Mutations in a nanobody against a dinitrogenase cofactor biosynthesis protein

The target is a dinitrogenase iron-molybdenum cofactor biosynthesis domain-containing protein from Bacteroidota.

Target sequence: MKIAIAATDNHIDAFVDRHFGRCEWYCIFDTQTNNYEFIPNTAFNLTKGAGYKAIDLLFGKSINVVIAGRFGSRAIEMLRAKDIQMIIPENQITINEILKNCKQNSN

Starting nanobody, numbered sequentially along the chain: EVQLVESGGGLVQPGRSLTLSCAASGSISDNNPLGWYRQAPGKQRELVAAIFLFFKRYADSVKGRFTISRDNAKNSIYLQMNSLRPEDTALYYCARGRYFGGPYDYWGQGTQVTVSS

Structure prediction before any mutation:
């Protein structure tokens, strides 16, 4: 499965970003290969439609799960329409912590 | 296609512990959120705990007392219930859903937990 993680920066020590559509980076993690990449969010500085454009970007990556601190109501509707799972971590967490835990729980 | 069967319910005294188990007839994978719900007589069914990947969620009323876990090798999830209170008395359901936190589309038959002196 592929997981997109909203990231505050382009490295694994960065935190999960507060905003799904306005983060600067997404970390795309493939649980089958344990590979990851950081892609820039081209919608980062949009004054409107950021969530919509971010979803278009992630749809091209075959994402199953998105992790962010918050999702706007429009983004929730659009992600559900595409059968994409949304996760809001209860506590501040780094990209690296997510990667390590998903690798340990991999079957 | 997936059948869920709960077990481990019973009558216990306040302050004691109980472990619920939920066995699935089909494969349980990390791709599907799983959870425990409960329903007391005359009340609405409420989420108790949910698990997806390594992420866990708990109802505020059970945080610090209940722990959800998954064993993919045994095709099962568990609910460890500590420091039980009379208000935990309910029929407990195992469920599988499409989205973390609901809605859920597969349900077990439930196992009764009764906390009383």
């Amino acid at each position: 499965m592929k997981i997109a993680i909203a990231a505050t920066d382009n490295h694994i020590d960065a935190f999960v970003d507060r905003h799904f559509g306005r983060c600067e980076w997404y970390c795309i993690f493939d649980t089958q290969t344990n590979n990851y990449e950081f892609i820039p969010n081209t919608a980062f500085n949009l004054t409107k439609g950021a969530g919509y454009k971010a979803i278009d970007l992630l749809f091209g990556k075959s994402i199953n799960v998105v992790i962010a601190g918050r999702f706007g109501s429009r983004a929730i509707e659009m992600l559900r329409a595409k059968d994409i799972q949304m996760i809001i971590p209860e506590n501040q967490i780094t990209i690296n912590e997510i990667l390590k835990n998903c690798k340990q729980n991999s079957n | 296609e997936v059948q869920l069967v709960e077990s481990g319910g019973g009558l216990v005294q306040p302050g004691r512990s109980l472990t619920l188990s939920c066995a699935a007839s089909g494969s349980i994978s990390d791709n599907n959120p799983l959870g425990w719900y409960r329903q007391a007589p005359g009340k609405q069914r409420e989420l108790v705990a949910a698990i997806f990947l390594f992420f866990k969620r708990y109802a505020d009323s059970v945080k610090g007392r209940f722990t959800i876990s998954r064993d993919n090798a045994k095709n099962s999830i568990y609910l460890q219930m500590n420091s039980l209170r009379p208000e935990d008395t309910a029929l407990y359901y195992c469920a599988r859903g499409r989205y973390f936190g609901g809605p859920y589309d597969y349900w077990g038959q439930g196992t009764q937990v009764t906390v009383s002196s």

All structures and binding effects described here are computed predictions, not measurements.

What does F52P do in the binder's CDR2, where Phe52 rests against the target's strand residues Val65, Gln85 and Ile87?

Result: The design ranks far worse, and the starting nanobody remains the incumbent, the best design so far. No reliable binding pose emerges. Proline probably removes hydrophobic contact and may also distort the backbone.

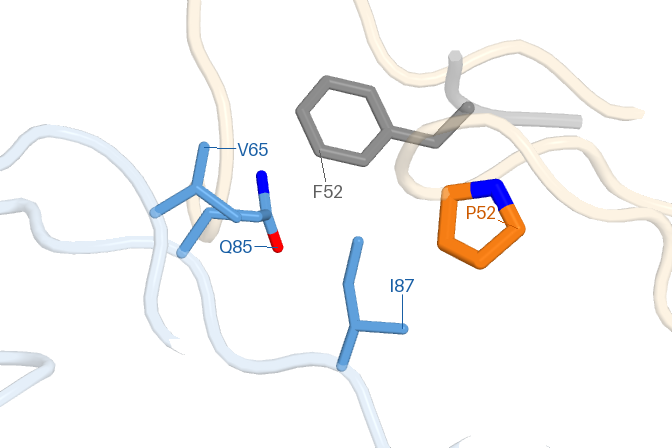
F52P is laid onto the earlier design's pose, with the old side chain gray, the new one orange, and target residues Val65, Gln85 and Ile87 blue. Throughout, dashed lines are the polar contacts of just the one model drawn; some don't hold up in repeat predictions, and the text doesn't count them.

How does F52V+Y99A fare? Besides Phe52, it replaces CDR3's Tyr99, which lies against the target's Arg80 and hydrogen-bonds to that residue's backbone and to Asp83.

Result: The pair is predicted to be very harmful, and the nanobody cannot be placed with confidence. Shrinking two aromatic side chains likely costs too much contact, though their shares cannot be separated.

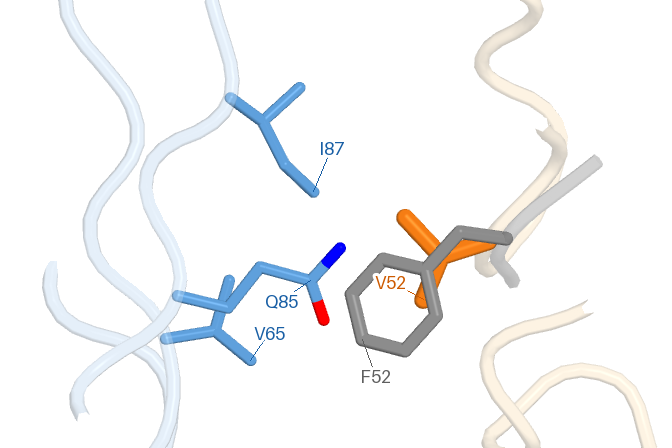
F52V is shown with target residues Val65, Gln85 and Ile87.

What follows from P33Y in CDR1, where Pro33 only grazes the target's Gln85?

Result: The design ranks worse, and its pose is uncertain. So small a contact hardly explains the loss; proline may help shape the loop, or tyrosine may not fit.

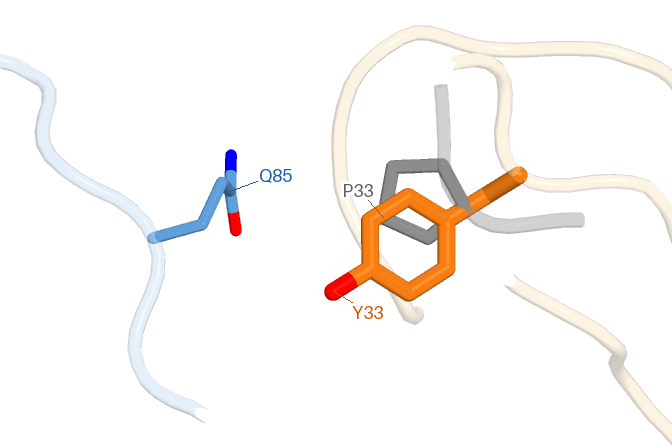
P33Y is shown beside target residue Gln85.

How does Y99W compare with the incumbent, whose Tyr99 hydrogen-bonds to the target's Arg80 backbone and Asp83?

Result: It ranks better and becomes the incumbent. Trp99 gives up those hydrogen bonds but lies against the target's Arg80, Asp83, Ile84 and Gln85. Broad coverage by the larger ring seems to be worth more here than the bonds tyrosine makes.

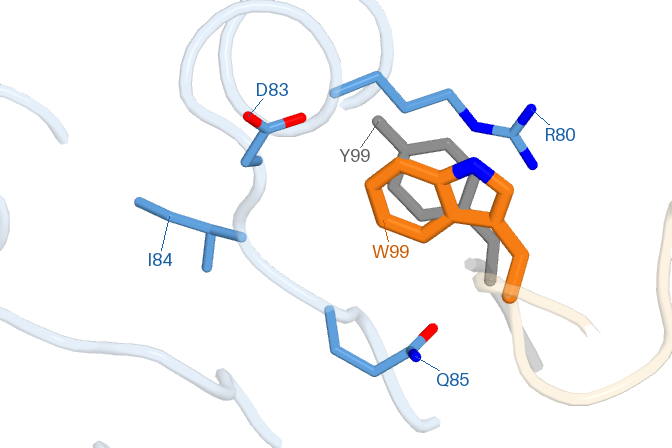
Y99W is shown with target residues Arg80, Asp83, Ile84 and Gln85.

What about F100W next door? The binder's Phe100 touches the target's Ile87 and hydrogen-bonds through its backbone to Gln85.

Result: The mutation is predicted to be harmless but brings no gain and is not kept. Trp100 makes the same contacts, so its extra bulk apparently adds little. Elsewhere, the binder's Asn31 loses the target's Met1, and its Leu53 loses the target's Cys102.

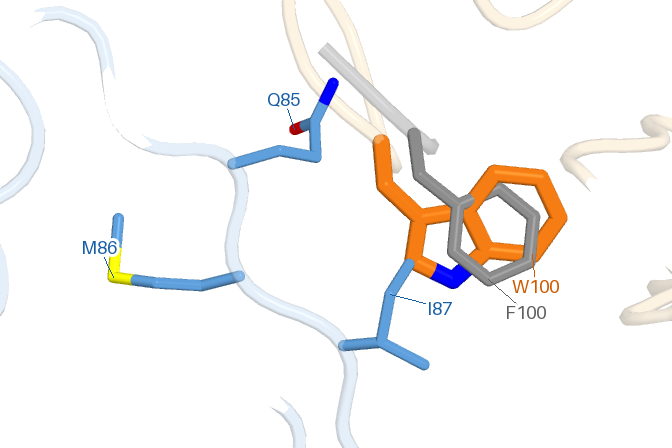
F100W is shown with target residues Gln85, Met86 and Ile87.

Does Y58D matter, given that CDR2's Tyr58 has no consistent contact with the target?

Result: The design ranks about the same, and the incumbent stays. Asp58 just brushes the target's Glu90, while the binder's Lys63 gains a salt bridge to that glutamate. A new charge pair need not improve a design.

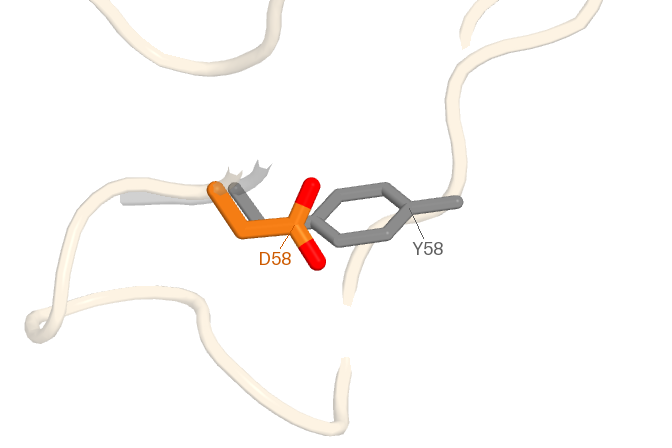
Y58D is shown with no target residue close enough to be drawn.

What is the effect of N31V+G102W? CDR1's Asn31 touches the target's Met1, while CDR3's Gly102 has no steady partner.

Result: The combination is computed to be unfavorable. Val31 still meets Met1 and Trp102 reaches the target's Arg80, but the binder's Leu53 loses the target's Cys102. These contacts do not reveal which mutation is responsible.

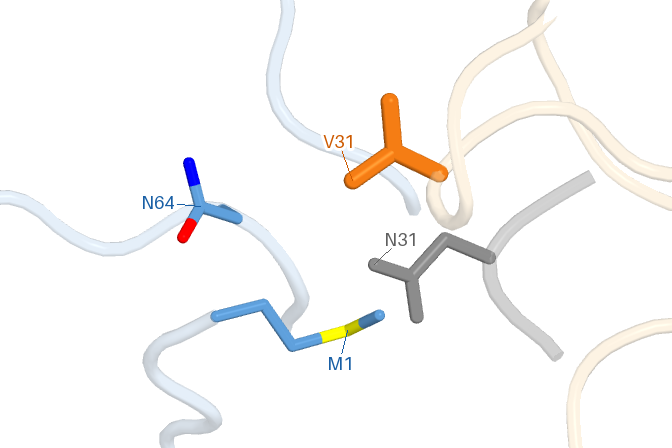
N31V is shown with target residues Met1 and Asn64.

How does CDR2 respond to L53M+F55M? Its Leu53 sits against the target's Met1 and Cys102, and its Phe55 against the target's Ile67, Ile87 and Pro89.

Result: This design ranks far worse and yields no trustworthy pose. Methionine is also hydrophobic, so the loss suggests that side-chain shape or rigidity matters at one or both positions.

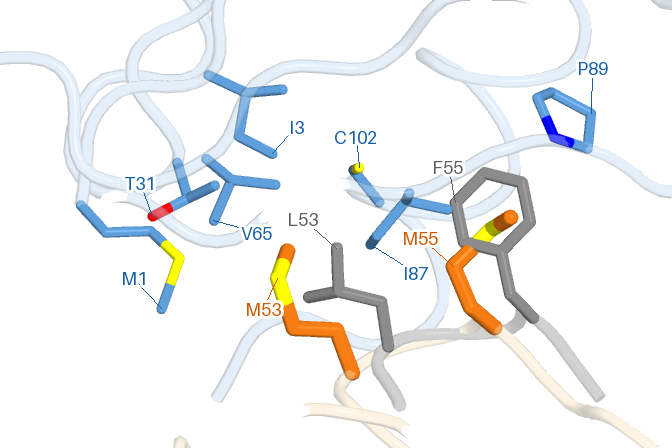
L53M+F55M is shown with target residues including Met1, Ile87, Pro89 and Cys102.

What does F100Y change by adding a hydroxyl to the binder ring that touches the target's Ile87?

Result: It is computed to be neutral, and Phe100 stays. Tyr100 keeps the backbone hydrogen bond to the target's Gln85 but loses the Ile87 contact. All three aromatic residues preserve that bond, which may be why they rank alike.

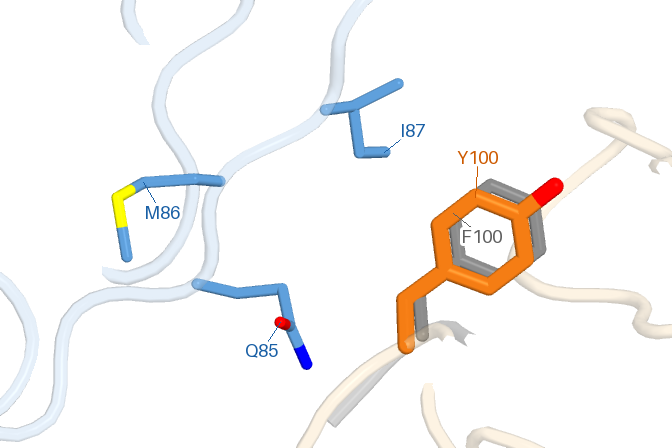
F100Y is shown with target residues Gln85, Met86 and Ile87.

Where does N31L+R98Y rank? The binder's Asn31 touches the target's Met1, and CDR3's Arg98 forms a salt bridge with the target's Asp83 and a backbone hydrogen bond to its Gln85.

Result: The design ranks better, and both mutations are carried forward. Leu31 contacts the target's Met1 and Asn64, while Tyr98 leans on the target's Arg80 and hydrogen-bonds to Asp83. The binder's Pro33 now rests on Gln85, and its Gly97 and Trp99 gain backbone hydrogen bonds there, although Trp99 loses its packing against the target's Arg80, Asp83 and Ile84. New packing and backbone pairing may outweigh the salt bridge, but neither mutation can be credited alone.

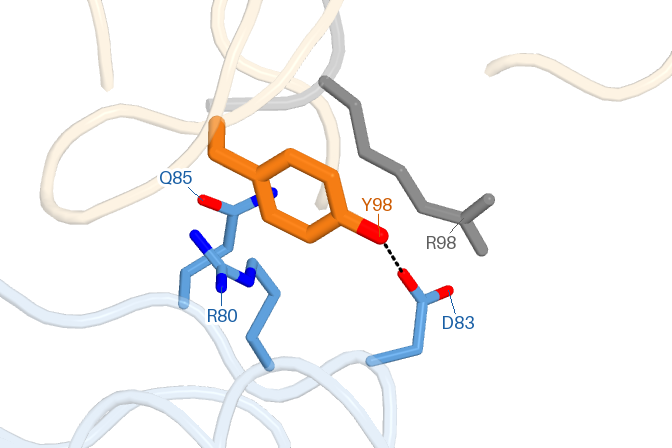
R98Y is shown with target residues Arg80, Asp83 and Gln85.

What happens with F52L+G101D? The binder's Phe52 covers the target's Val65, Gln85 and Ile87, and CDR3's Gly101 makes a backbone hydrogen bond to the target's Arg80.

Result: The pair is predicted to be helpful and gives the new incumbent. Leu52 keeps Gln85 and Ile87, while Asp101 only skims Arg80. The binder's Phe55 gains the target's Ile98, and its Arg57 and Tyr58 engage the target's Glu90. In CDR1, Asp30, Leu31 and Pro33 lose packing on the target's Met1, Asn64 and Gln85, respectively. Leucine may let CDR2 settle while staying hydrophobic, though its effect is not isolated.

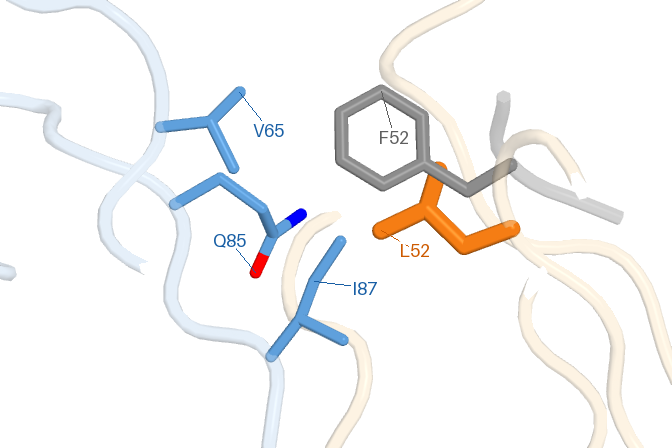
F52L is shown with target residues Val65, Gln85 and Ile87.

How does W99F fare, when the incumbent's Trp99 spans the target's Arg80, Asp83, Ile84 and Gln85?

Result: It ranks worse. Phe99 reaches only Arg80 and Asp83, and the binder's Tyr98 loses its packing against Asp83. As with tyrosine, a single ring appears to cover this patch less well.

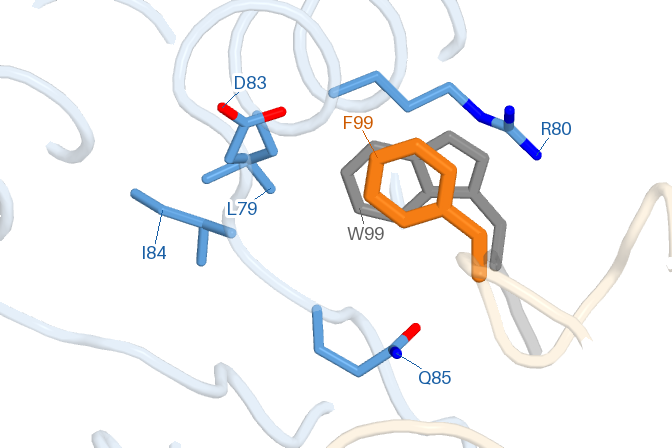
W99F is shown with target residues Leu79, Arg80, Asp83, Ile84 and Gln85.

What comes of F54W+W99H? Along with Trp99, it changes CDR2's Phe54, which nestles among the target's Ile93 and helix residues Ile98, Asn101 and Cys102.

Result: The design is computed to be strongly unfavorable. Trp54 shifts to the target's Ile3, Thr31, Cys102 and Asn105, and His99 retains only the target's Arg80. The binder's Phe55 and Arg57 also lose packing. Trp54 may be too large for the original site and His99 too small for its patch, but either could dominate.

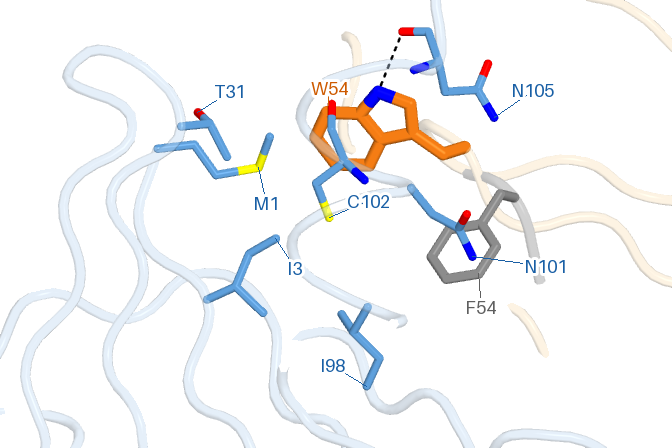
F54W is shown with target residues including Ile3, Thr31, Ile98, Asn101, Cys102 and Asn105.

What does L52S+R57Y do? In CDR2, Leu52 touches the target's Gln85 and Ile87, and Arg57 lies along the target's Glu90.

Result: The design ranks far worse, with no dependable pose. Small, polar serine probably suits Ile87 poorly, although the tyrosine may contribute to the loss.

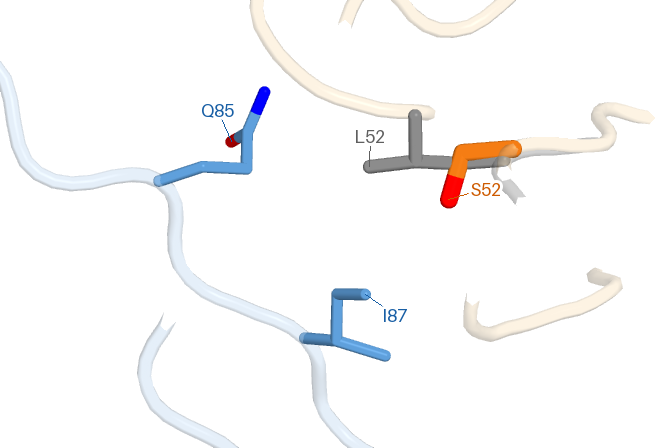
L52S is laid onto the earlier design's pose beside target residues Gln85 and Ile87.

How does R57Y+F100V compare? The binder's Arg57 contacts the target's Glu90, while its Phe100 touches the target's Ile87 and hydrogen-bonds to Gln85.

Result: These mutations are predicted to be harmful together. Tyr57 rests on the target's Ile88 and hydrogen-bonds to its backbone, but Val100 makes no lasting contact. The binder's Tyr98 and Trp99 lose packing on the target's Asp83, and its Gly102 loses a bond to the target's Arg80. A loosened CDR3 plausibly outweighs the gains, which include new packing by the binder's Leu31 and Leu53.

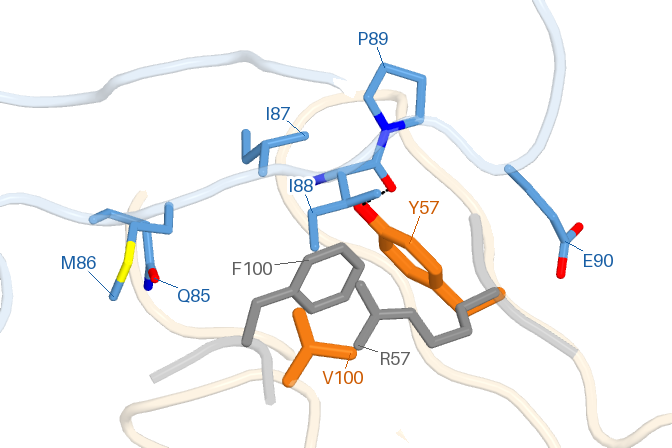
R57Y+F100V is shown with target residues Gln85 through Glu90.

What is the effect of P33G+D101L, where the binder's Pro33 and Asp101 only graze the target's Gln85 and Arg80, respectively?

Result: The pair is computed to be highly unfavorable. Neither new residue holds a target contact. Hydrogen bonds shift elsewhere: the binder's Leu31 and Tyr58 lose theirs, its Arg57 gains one, and its Tyr98 switches to the backbone of the target's Asp83. The cause may be indirect, through altered loop shape or flexibility.

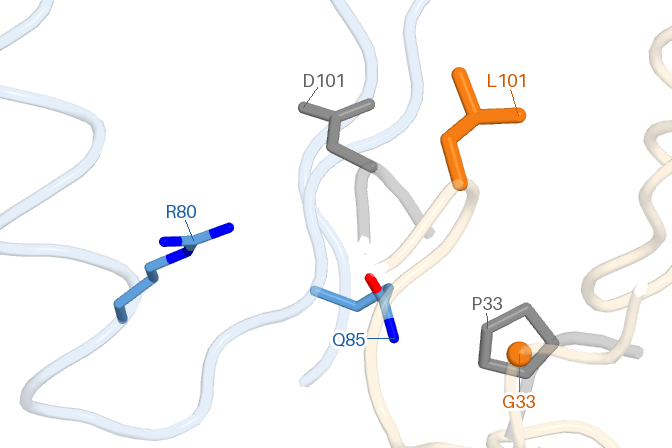
P33G+D101L is shown with target residues Arg80 and Gln85.

Where does L31N+F55W rank? The binder's Leu31 touches the target's Met1 and makes a backbone hydrogen bond to Gln85, while its Phe55 sits among the target's Ile67, Ile87, Pro89 and Ile98.

Result: It ranks far worse, and no convincing pose is found. Earlier incumbents tolerate Asn31, so crowding by Trp55 is the likelier cause, though it is not tested alone.

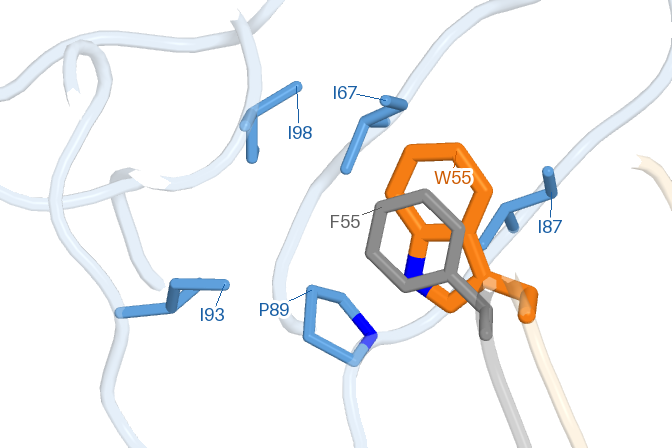
F55W is shown with target residues Ile67, Ile87, Pro89, Ile93 and Ile98.

The best design overall carries N31L+F52L+R98Y+Y99W+G101D. It ranks far better than the start, and its interface is predicted with moderate confidence.

Final sequence: EVQLVESGGGLVQPGRSLTLSCAASGSISDLNPLGWYRQAPGKQRELVAAILLFFKRYADSVKGRFTISRDNAKNSIYLQMNSLRPEDTALYYCARGYWFDGPYDYWGQGTQVTVSS

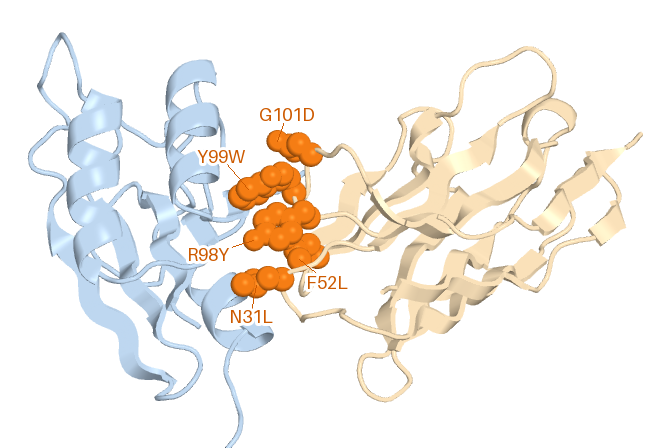
The whole final complex is shown with the target pale blue, the binder pale orange, and side chains that differ from the start as orange spheres.

Against this target, the predictions favor a hydrophobic CDR2 of closely matched shape. The binder's Leu52 covers the target's Gln85 and Ile87, its Leu53 meets the target's Met1, and its Phe54 and Phe55 fill the isoleucine-rich surface between the target's strands and helix. At the edge, the binder's Arg57 and the backbone of its Tyr58 meet the target's Glu90.

In CDR3, they favor tryptophan at 99 across the target's Arg80, Asp83, Ile84 and Gln85, and an aromatic residue at 100, where phenylalanine, tyrosine and tryptophan rank alike. The binder's Tyr98 is favored together with Leu31, and its Asp101 together with Leu52. Backbone hydrogen bonds from binder positions 31, 98 and 100 converge on the target's Gln85.

The predictions argue against proline at binder position 52, tyrosine in place of Pro33, and smaller rings at 99. On the weaker evidence of paired mutations, they also discourage small side chains at 52 and 100, tryptophan at 54 or 55, and methionines at 53 and 55.